User: The target is MsrA, a bacterial peptide methionine sulfoxide reductase, which repairs oxidized methionine.

Target sequence: MNKEDDVESYEFATPEAIEEALKTGKLSQTVFGTGCFWGPDSNFGGTPGVVQTRVGYAGASTLDPSYRNIKGHAEVVRVIYDKDQISYRELLGGFESWFVHVRKQGQYRQILFVFDQEQKQVTEELIQAIGKDKSPEVIEAGQQNGYFWPAEDYHQKHRLRRNKQLVSLAEVDFGPRWDEHLYFTKLNSTDRKGFSLSNWLKKLSPQMQKAYRIG

Starting binder, a 90-residue minibinder: MEGAEDAIDELIFIIEYEDERGEEPGVDDFQEGVDYLEDAIENFREDLEEFKEENEGDEEAEEDIRDFEDFLRDATRNLREFQRLLRRLQ

Predicted starting complex, target first:
């Protein structure tokens, strides 16, 4: 019997099961920021060995951040994964290219949280390889600035939420909290091909068009 | 490419969120989003140049390169429009 089947078969379908698995070390977690958190949420959500993703805010000591008042935090994704299916090194390798162009300031900065000694060791190897000046901010979980604040529900699974048919199916299958149960949905958002900024601006309300001085 | 797409989507989301709620434009958040988009586009441009060097003569890669270059032009045009909008708020 394959352990991948156990992950995909509802073993970790509830918050309580995940909490227990984290407590016992059956699952591991990491938190990282690479810029806007929508893409990584979707990409890691579909990665074999990843059990759950959540987007949120982290990296500052301030309390109660929100999208409209981020209070110095970065946009981050919390990834819960099964070490038996994907190692931290393999998971980190999925975003190594992001460290070529590290942003050091603001809500879109690159930031990497370490939760255990393995993650700390792998991260130290990365820093030695790319140089400290080009490395992301690294935070040890448990420090004052190491708390993860979940983002608003409308940010969770943003790319999935843009597909109304899949959302409708998910709501039928999982009820009003459907996004807490979606471990299997791949990226399904429509790209921006054919997008016209000038046409889009004309669809804004008259008040917003006036604020931007659009004819 | 994915970074620049998300940056554009973030700016669109910010404006639509404010518009739907009848709120005034948040200049600081918009400025930071525009700066992020600018960085993402420059990063994509550098990555595209590396990709082109690594894949000279590959017919399949040439189609991808054309698509990437089209995206880069469109994203750059959008950046300039967002920068213009930002100046109008200031």
């Amino acid at each position: 019997m394959n352990k991948e089947d156990d992950v995909e078969s509802y073993e970790f379908a509830t918050p309580e099961a995940i909490e227990e698995a984290l407590k016992t070390g059956k699952l591991s977690q990491t938190v990282f920021g690479t810029g806007c958190f929508w893409g990584p949420d979707s990409n890691f959500g579909g990665t074999p060995g990843v059990v759950q993703t959540r987007v949120g805010y982290a990296g500052a000591s301030t309390l109660d951040p929100s999208y409209r008042n981020i209070k110095g935090h970065a946009e981050v994704v919390r990834v819960i994964y099964d070490k038996d299916q994907i190692s931290y090194r393999e998971l980190l390798g999925g975003f190594e290219s992001w460290f070529v162009h590290v942003r050091k300031q603001g809500q879109y900065r690159q930031i990497l949280f370490v939760f255990d000694q393995e993650q700390k060791q792998v991260t130290e190897e990365l820093i030695q390889a790319i140089g400290k000046d080009k490395s992301p901010e690294v935070i040890e979980a448990g420090q004052q600035n190491g708390y993860f604040w979940p983002a608003e529900d409308y940010h969770q699974k943003h790319r999935l939420r843009r597909n109304k048919q899949l959302v409708s199916l998910a709501e039928v299958d999982f009820g009003p909290r459907w996004d807490e149960h979606l471990y299997f949905t791949k990226l399904n958002s429509t790209d921006r091909k054919g997008f016209s900024l000038s046409n889009w601006l004309k669809k804004l309300s008259p008040q917003m068009q006036k604020a931007y001085r659009i004819g | 490419m994915e970074g620049a797409e998300d940056a554009i989507d973030e700016l669109i989301f910010i404006i639509e969120y404010e518009d739907e709620r009848g709120e005034e434009p948040g200049v600081d958040d918009f400025q930071e989003g525009v700066d992020y988009l600018e960085d993402a586009i420059e990063n994509f441009r550098e990555d595209l140049e590396e990709f082109k060097e690594e894949n000279e003569g590959d017919e399949e890669a040439e189609e991808d390169i054309r698509d990437f270059e089209d995206f880069l032009r469109d994203a750059t045009r959008n950046l300039r429009e967002f920068q213009r909008l930002l100046r109008r708020l200031q």

What is the site like?

Expert: It combines an aromatic patch (target W38, Y67, Y108, Y154), a hydrophobic stretch (L197, W200, L201, Y212) and several arginines. All structures and mutation effects here are computed, not measured. Each round starts from the working design, the best so far. Mutated residues are the binder's, and their partners are the target's.

User: Round 1 makes D6N, D19E and Y36D. In helix 1, D6 touches C36, hydrogen-bonds to G39's backbone and pairs with R159, while D19 contacts S205 and M208. In helix 2, Y36 lies against G35, C36 and Y108. Is the variant predicted to bind more strongly or more weakly?

Expert: Far more weakly, with no reliable placement on the target. Losing a charge or an aromatic ring could be responsible, but the mutations can't be separated. The starting binder stays.

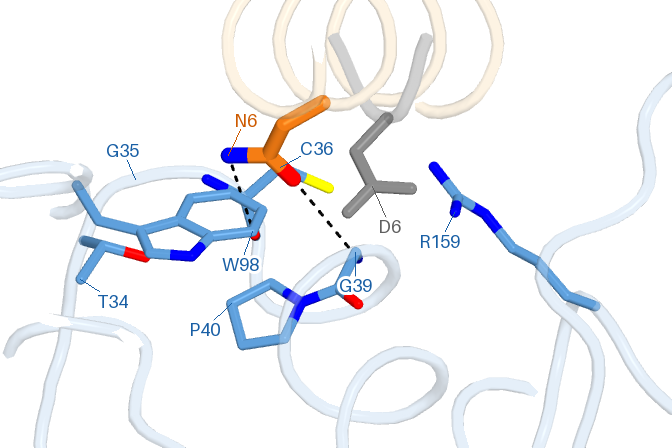
D6N near target C36, G39 and R159, with the old side chain gray, the new one orange and target residues blue. Throughout, dashed lines are the polar contacts of just the one model drawn; the text counts only contacts that most of the models share.

User: Round 2 makes E16P, E23R and L85M. E16 hydrogen-bonds to W200, loop residue E23 pairs with R68, and L85 in helix 3 meets L201, Y212 and I214. Will the modelled binder engage more strongly?

Expert: No, much less strongly, and its position is uncertain. Proline may disrupt helix 1, and the new arginine may repel R68.

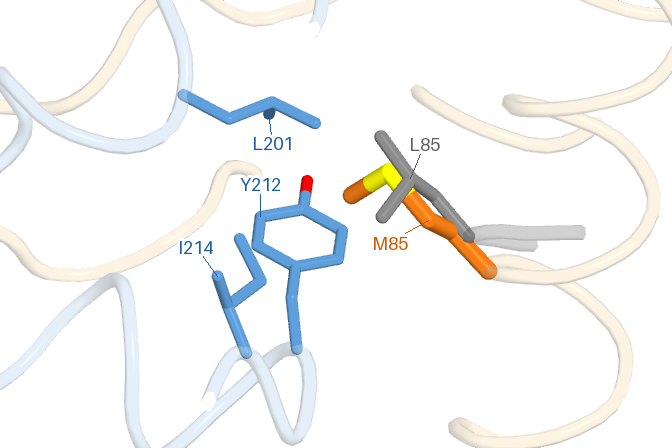
L85M near target L201, Y212 and I214.

User: Round 3 makes I12A, Y36Q and L89V. I12 rests on F195 and W200, Y36 on G35, C36 and Y108, and L89 on Y212. True or false: predicted binding weakens.

Expert: True, sharply, and no dependable complex emerges. Each mutation trims hydrophobic surface, so the losses may add up.

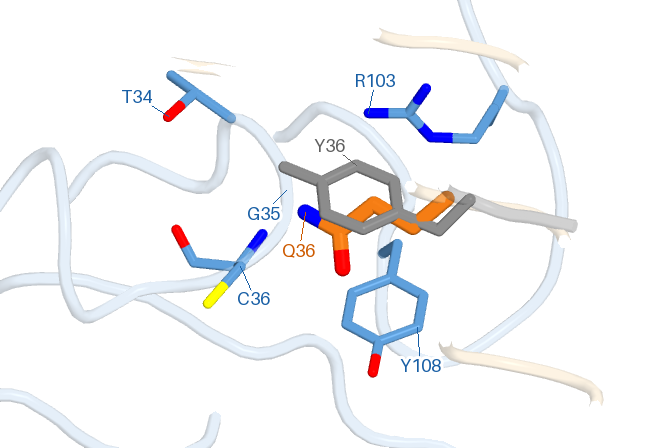
Y36Q near target G35, C36 and Y108.

User: Round 4 makes A40T, at a helix 2 position with no consistent target contact. Would swapping it in improve our predicted hit?

Expert: Yes, an improvement, and it becomes the working design. T40 only grazes R103, which hardly explains the gain.

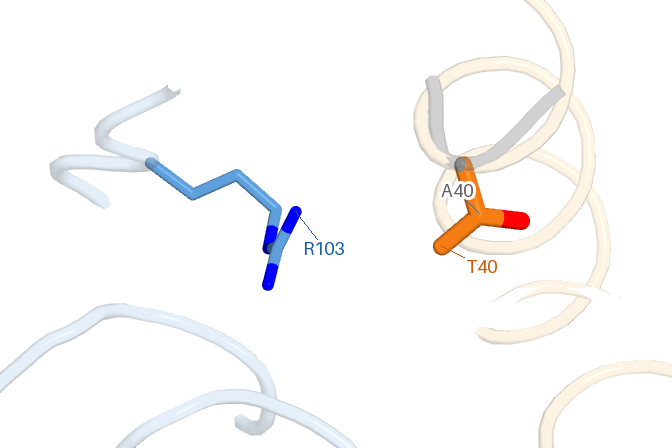
A40T near target R103.

User: Round 5 makes E10W in helix 1. E10 touches W38 and hydrogen-bonds to Y67 and Y108, close to the like-charged E75. Stronger or weaker in the prediction?

Expert: Much weaker, so it is dropped. The tryptophan keeps the Y108 hydrogen bond and contacts C36, F37, W38, Y67, E75 and H155. Despite that reach, its rigid ring may be too bulky for this partly polar pocket.

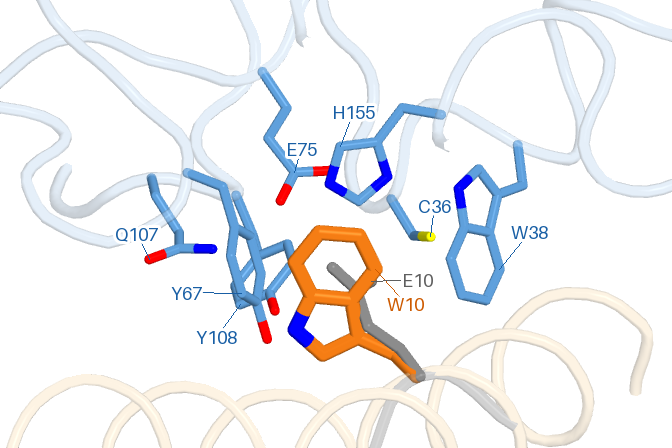
E10W among target W38, Y67, E75 and Y108.

User: Round 6 makes D6E alone. D6 engages C36, G39 and R159. Is the binder expected to hold on more tightly?

Expert: No, less tightly. Glutamate keeps the same partners, so the contacts don't explain it. Perhaps the extra methylene strains the fit.

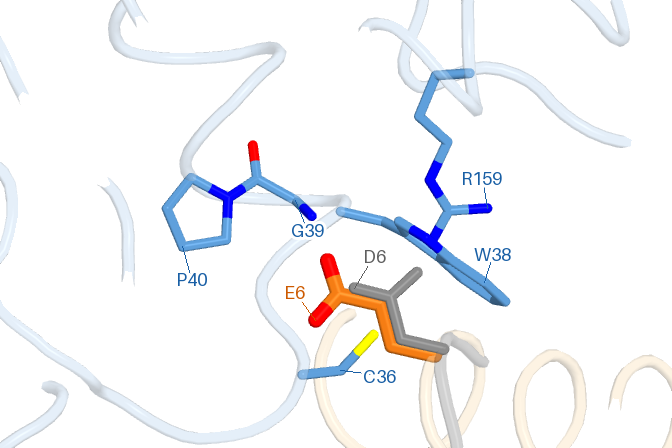
D6E near target C36, G39 and R159.

User: Round 7 makes D9V in helix 1. In the working design, D9 touches W38 and forms a salt bridge with R162. True or false: computed binding gets weaker.

Expert: True, by a wide margin. Valine still touches W38 but loses the salt bridge, and binder R21 now sits near target R68. The missing negative charge is the likely cause, though valine also suits helices poorly.

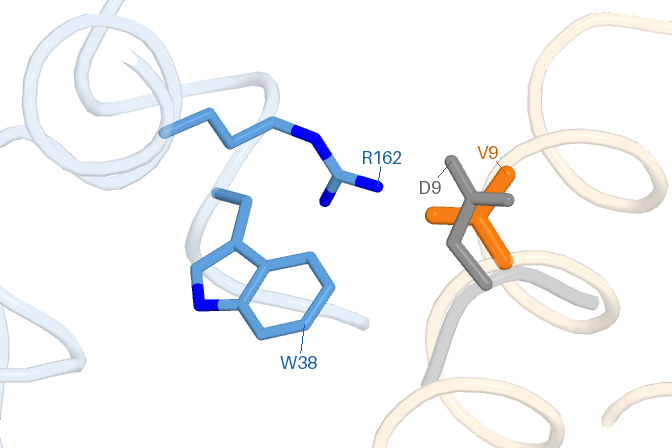
D9V near target W38 and R162.

User: Round 8 makes Y17I. Y17, late in helix 1, leans on R68 and Y154. Would the swap improve the predicted hit?

Expert: No, a major setback, with no trustworthy binding arrangement. A flat ring can lie against arginine and tyrosine, which branched isoleucine probably cannot imitate.

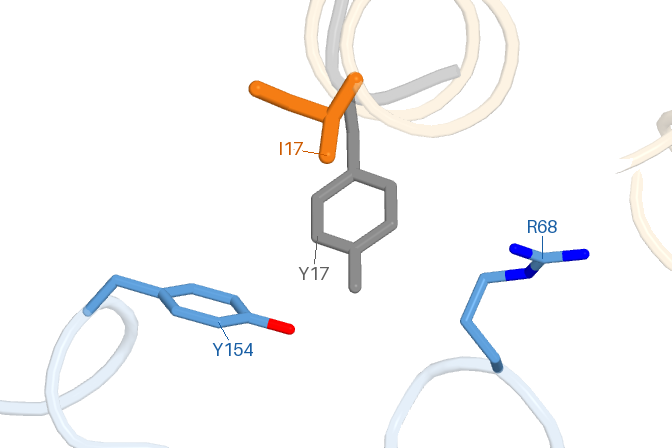
Y17I near target R68 and Y154.

User: Round 9 makes E2F at the start of helix 1, where E2 hydrogen-bonds to N43. Is this a stronger or weaker predicted binder?

Expert: Neither, about on par, so E2 stays. The ring settles against G39 and N43. Elsewhere, binder I8 gains contact with target R192 while binder I14 loses target Y67, among other shifts. The trades may cancel.

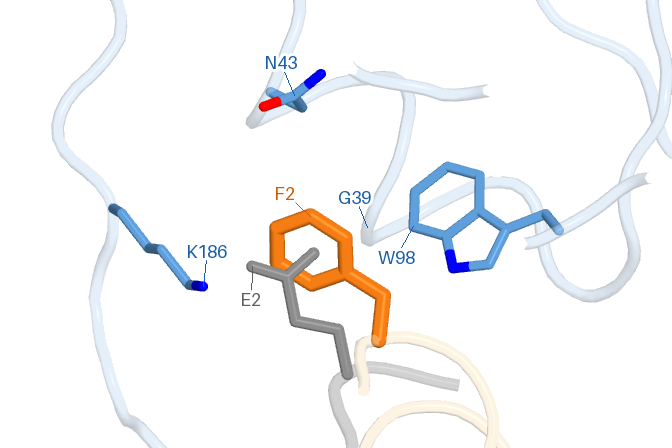
E2F near target G39 and N43.

User: Round 10 makes F13R, E23Q and E46M. F13 in helix 1 nestles among W38, Y67, Y154 and H155, E23 pairs with R68, and E46 in helix 2 brushes H101. Will modelled engagement strengthen?

Expert: No, it falls steeply, and the binder finds no convincing position. Putting a charge into F13's aromatic pocket is a plausible cause, though E23's salt bridge is removed too.

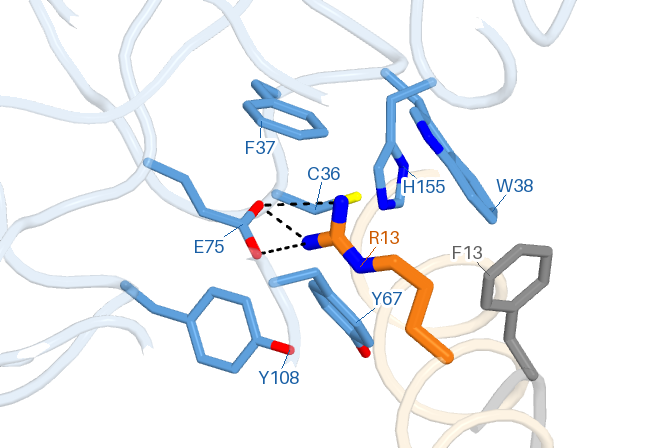
F13R near target W38, Y67 and H155.

User: Round 11 makes G3E in helix 1, plus N78D and E81M in helix 3. None of the old residues holds a stable contact in the working design. True or false: predicted binding weakens.

Expert: False, it strengthens, and all three join A40T in the working design. E3 pairs with R103, D78 touches L197, and M81 covers L197 and L201, although binder E2 loses its hydrogen bond to N43. Methionine seems well suited to those leucines, but no mutation can take the credit alone.

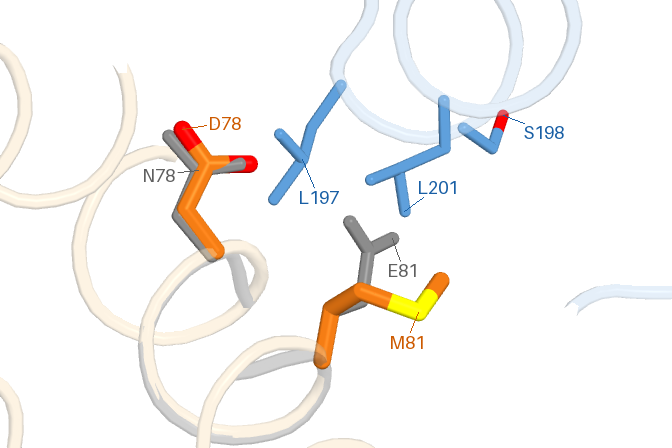
E81M and N78D near target L197 and L201.

User: Round 12 makes D9E, D19E and D47S. D9 now contacts W38, T190 and R192, D19 contacts L204, S205 and M208, and D47 in helix 2 hydrogen-bonds to H101. Would this swap improve the predicted hit?

Expert: No, it's a lateral change and isn't kept. E9 pairs with both R162 and R192, E19 retains its neighbors, and S47 lets go of H101. Both acids seem to tolerate lengthening, unless gains mask losses. That points to D6N or Y36D as the likelier trouble in round 1.

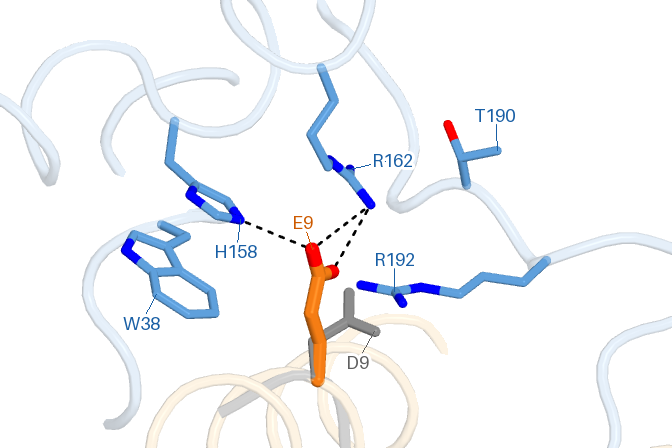
D9E near target W38, R162 and R192.

User: Round 13 makes D6Y, I14L and E32F. D6 engages C36, G39 and R159, I14 touches Y67, and E32 in helix 2 touches Y108 and hydrogen-bonds to Q107's backbone. Stronger or weaker, as modelled?

Expert: Far weaker, with no credible docked position. Two acids become bulky rings, probably sacrificing polar contacts. It fits the sensitivity of position 6, without isolating it.

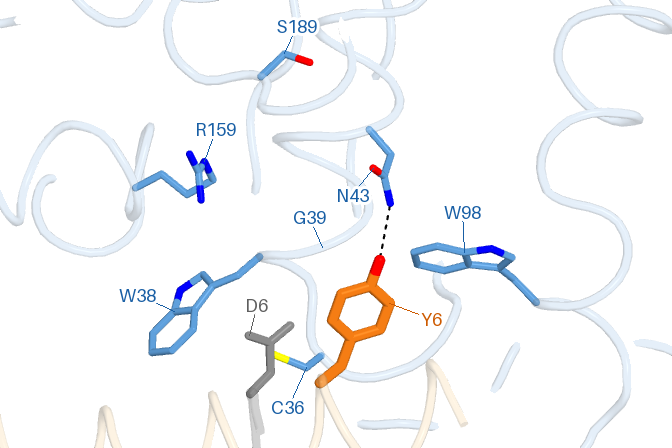
D6Y near target C36, G39 and R159.

User: Round 14 makes D29E in helix 2, where D29 forms a salt bridge with R68. Will predicted engagement be stronger?

Expert: No, about as strong, so D29 stays. Glutamate makes the same bridge, presumably because the flexible arginine accommodates either length.

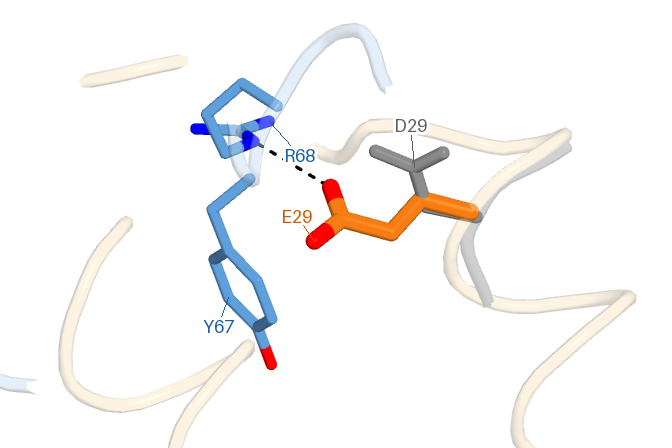
D29E near target Y67 and R68.

User: Round 15 makes E3F. E3 pairs with R103. True or false: the binder is expected to weaken.

Expert: False; predicted binding barely shifts, and E3 stays. Phenylalanine finds W98, while binder Y36 and D39 lose their packing against R103. Either the ring compensates, or E3's salt bridge contributed little in round 11.

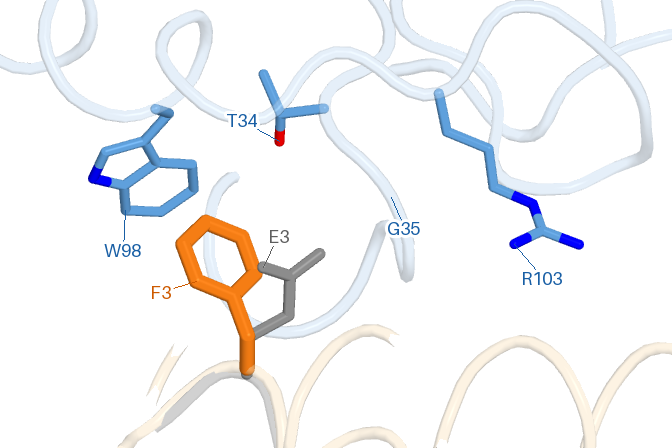
E3F near target W98 and R103.

User: Round 16 makes E10R. E10 still touches W38 and hydrogen-bonds to Y67 and Y108, beside E75. Would the swap improve our predicted hit?

Expert: Yes, an improvement, and it is kept. R10 retains W38 and the Y108 hydrogen bond and forms a salt bridge with E75, though both it and binder I14 lose Y67. Turning repulsion into attraction is the likely reason. Tryptophan also removed the negative charge, but offered E75 no positive partner.

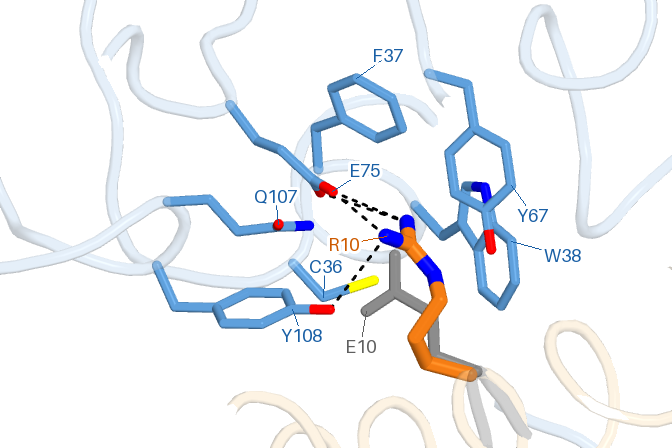
E10R among target W38, Y67, E75 and Y108.

User: Which design is best overall?

Expert: The one carrying G3E, E10R, A40T, N78D and E81M. It is predicted to bind far better than the starting binder, with a confidently modelled interface.

Final sequence: MEEAEDAIDRLIFIIEYEDERGEEPGVDDFQEGVDYLEDTIENFREDLEEFKEENEGDEEAEEDIRDFEDFLRDATRDLRMFQRLLRRLQ

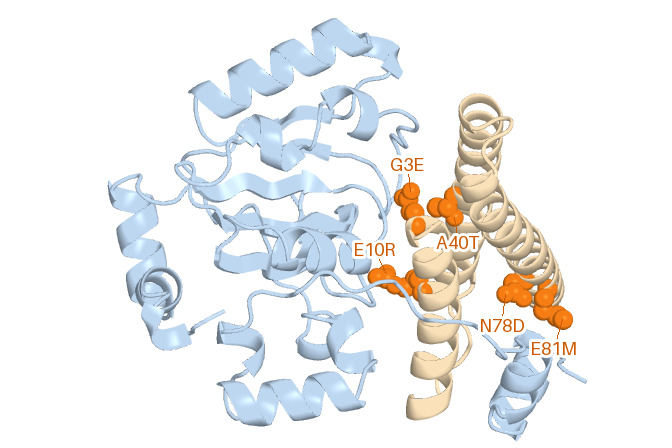
The final complex, with the target pale blue, the binder pale orange and side chains that differ from the start as orange spheres.

User: What does this target want from a binder?

Expert: The predictions favor an interface built on helix 1 with carefully matched charges: a short aspartate at binder position 6 for target G39 and R159, an acid at 9 for R162 or R192, and arginine at 10 for E75. They also favor tyrosine at 17 against R68 and Y154, and threonine at 40, for unclear reasons.

On evidence from combined mutations only, they favor keeping aromatic F13 and Y36 in the aromatic patch, and hydrophobic I12, M81, L85 and L89 along the target's hydrophobic stretch. Binder positions 2, 3 and 29 look more forgiving.

They argue against lengthening D6, putting valine at 9 or tryptophan at 10, and removing the ring at 17. Extra contacts alone don't ensure better predicted binding; charge and shape apparently have to match as well.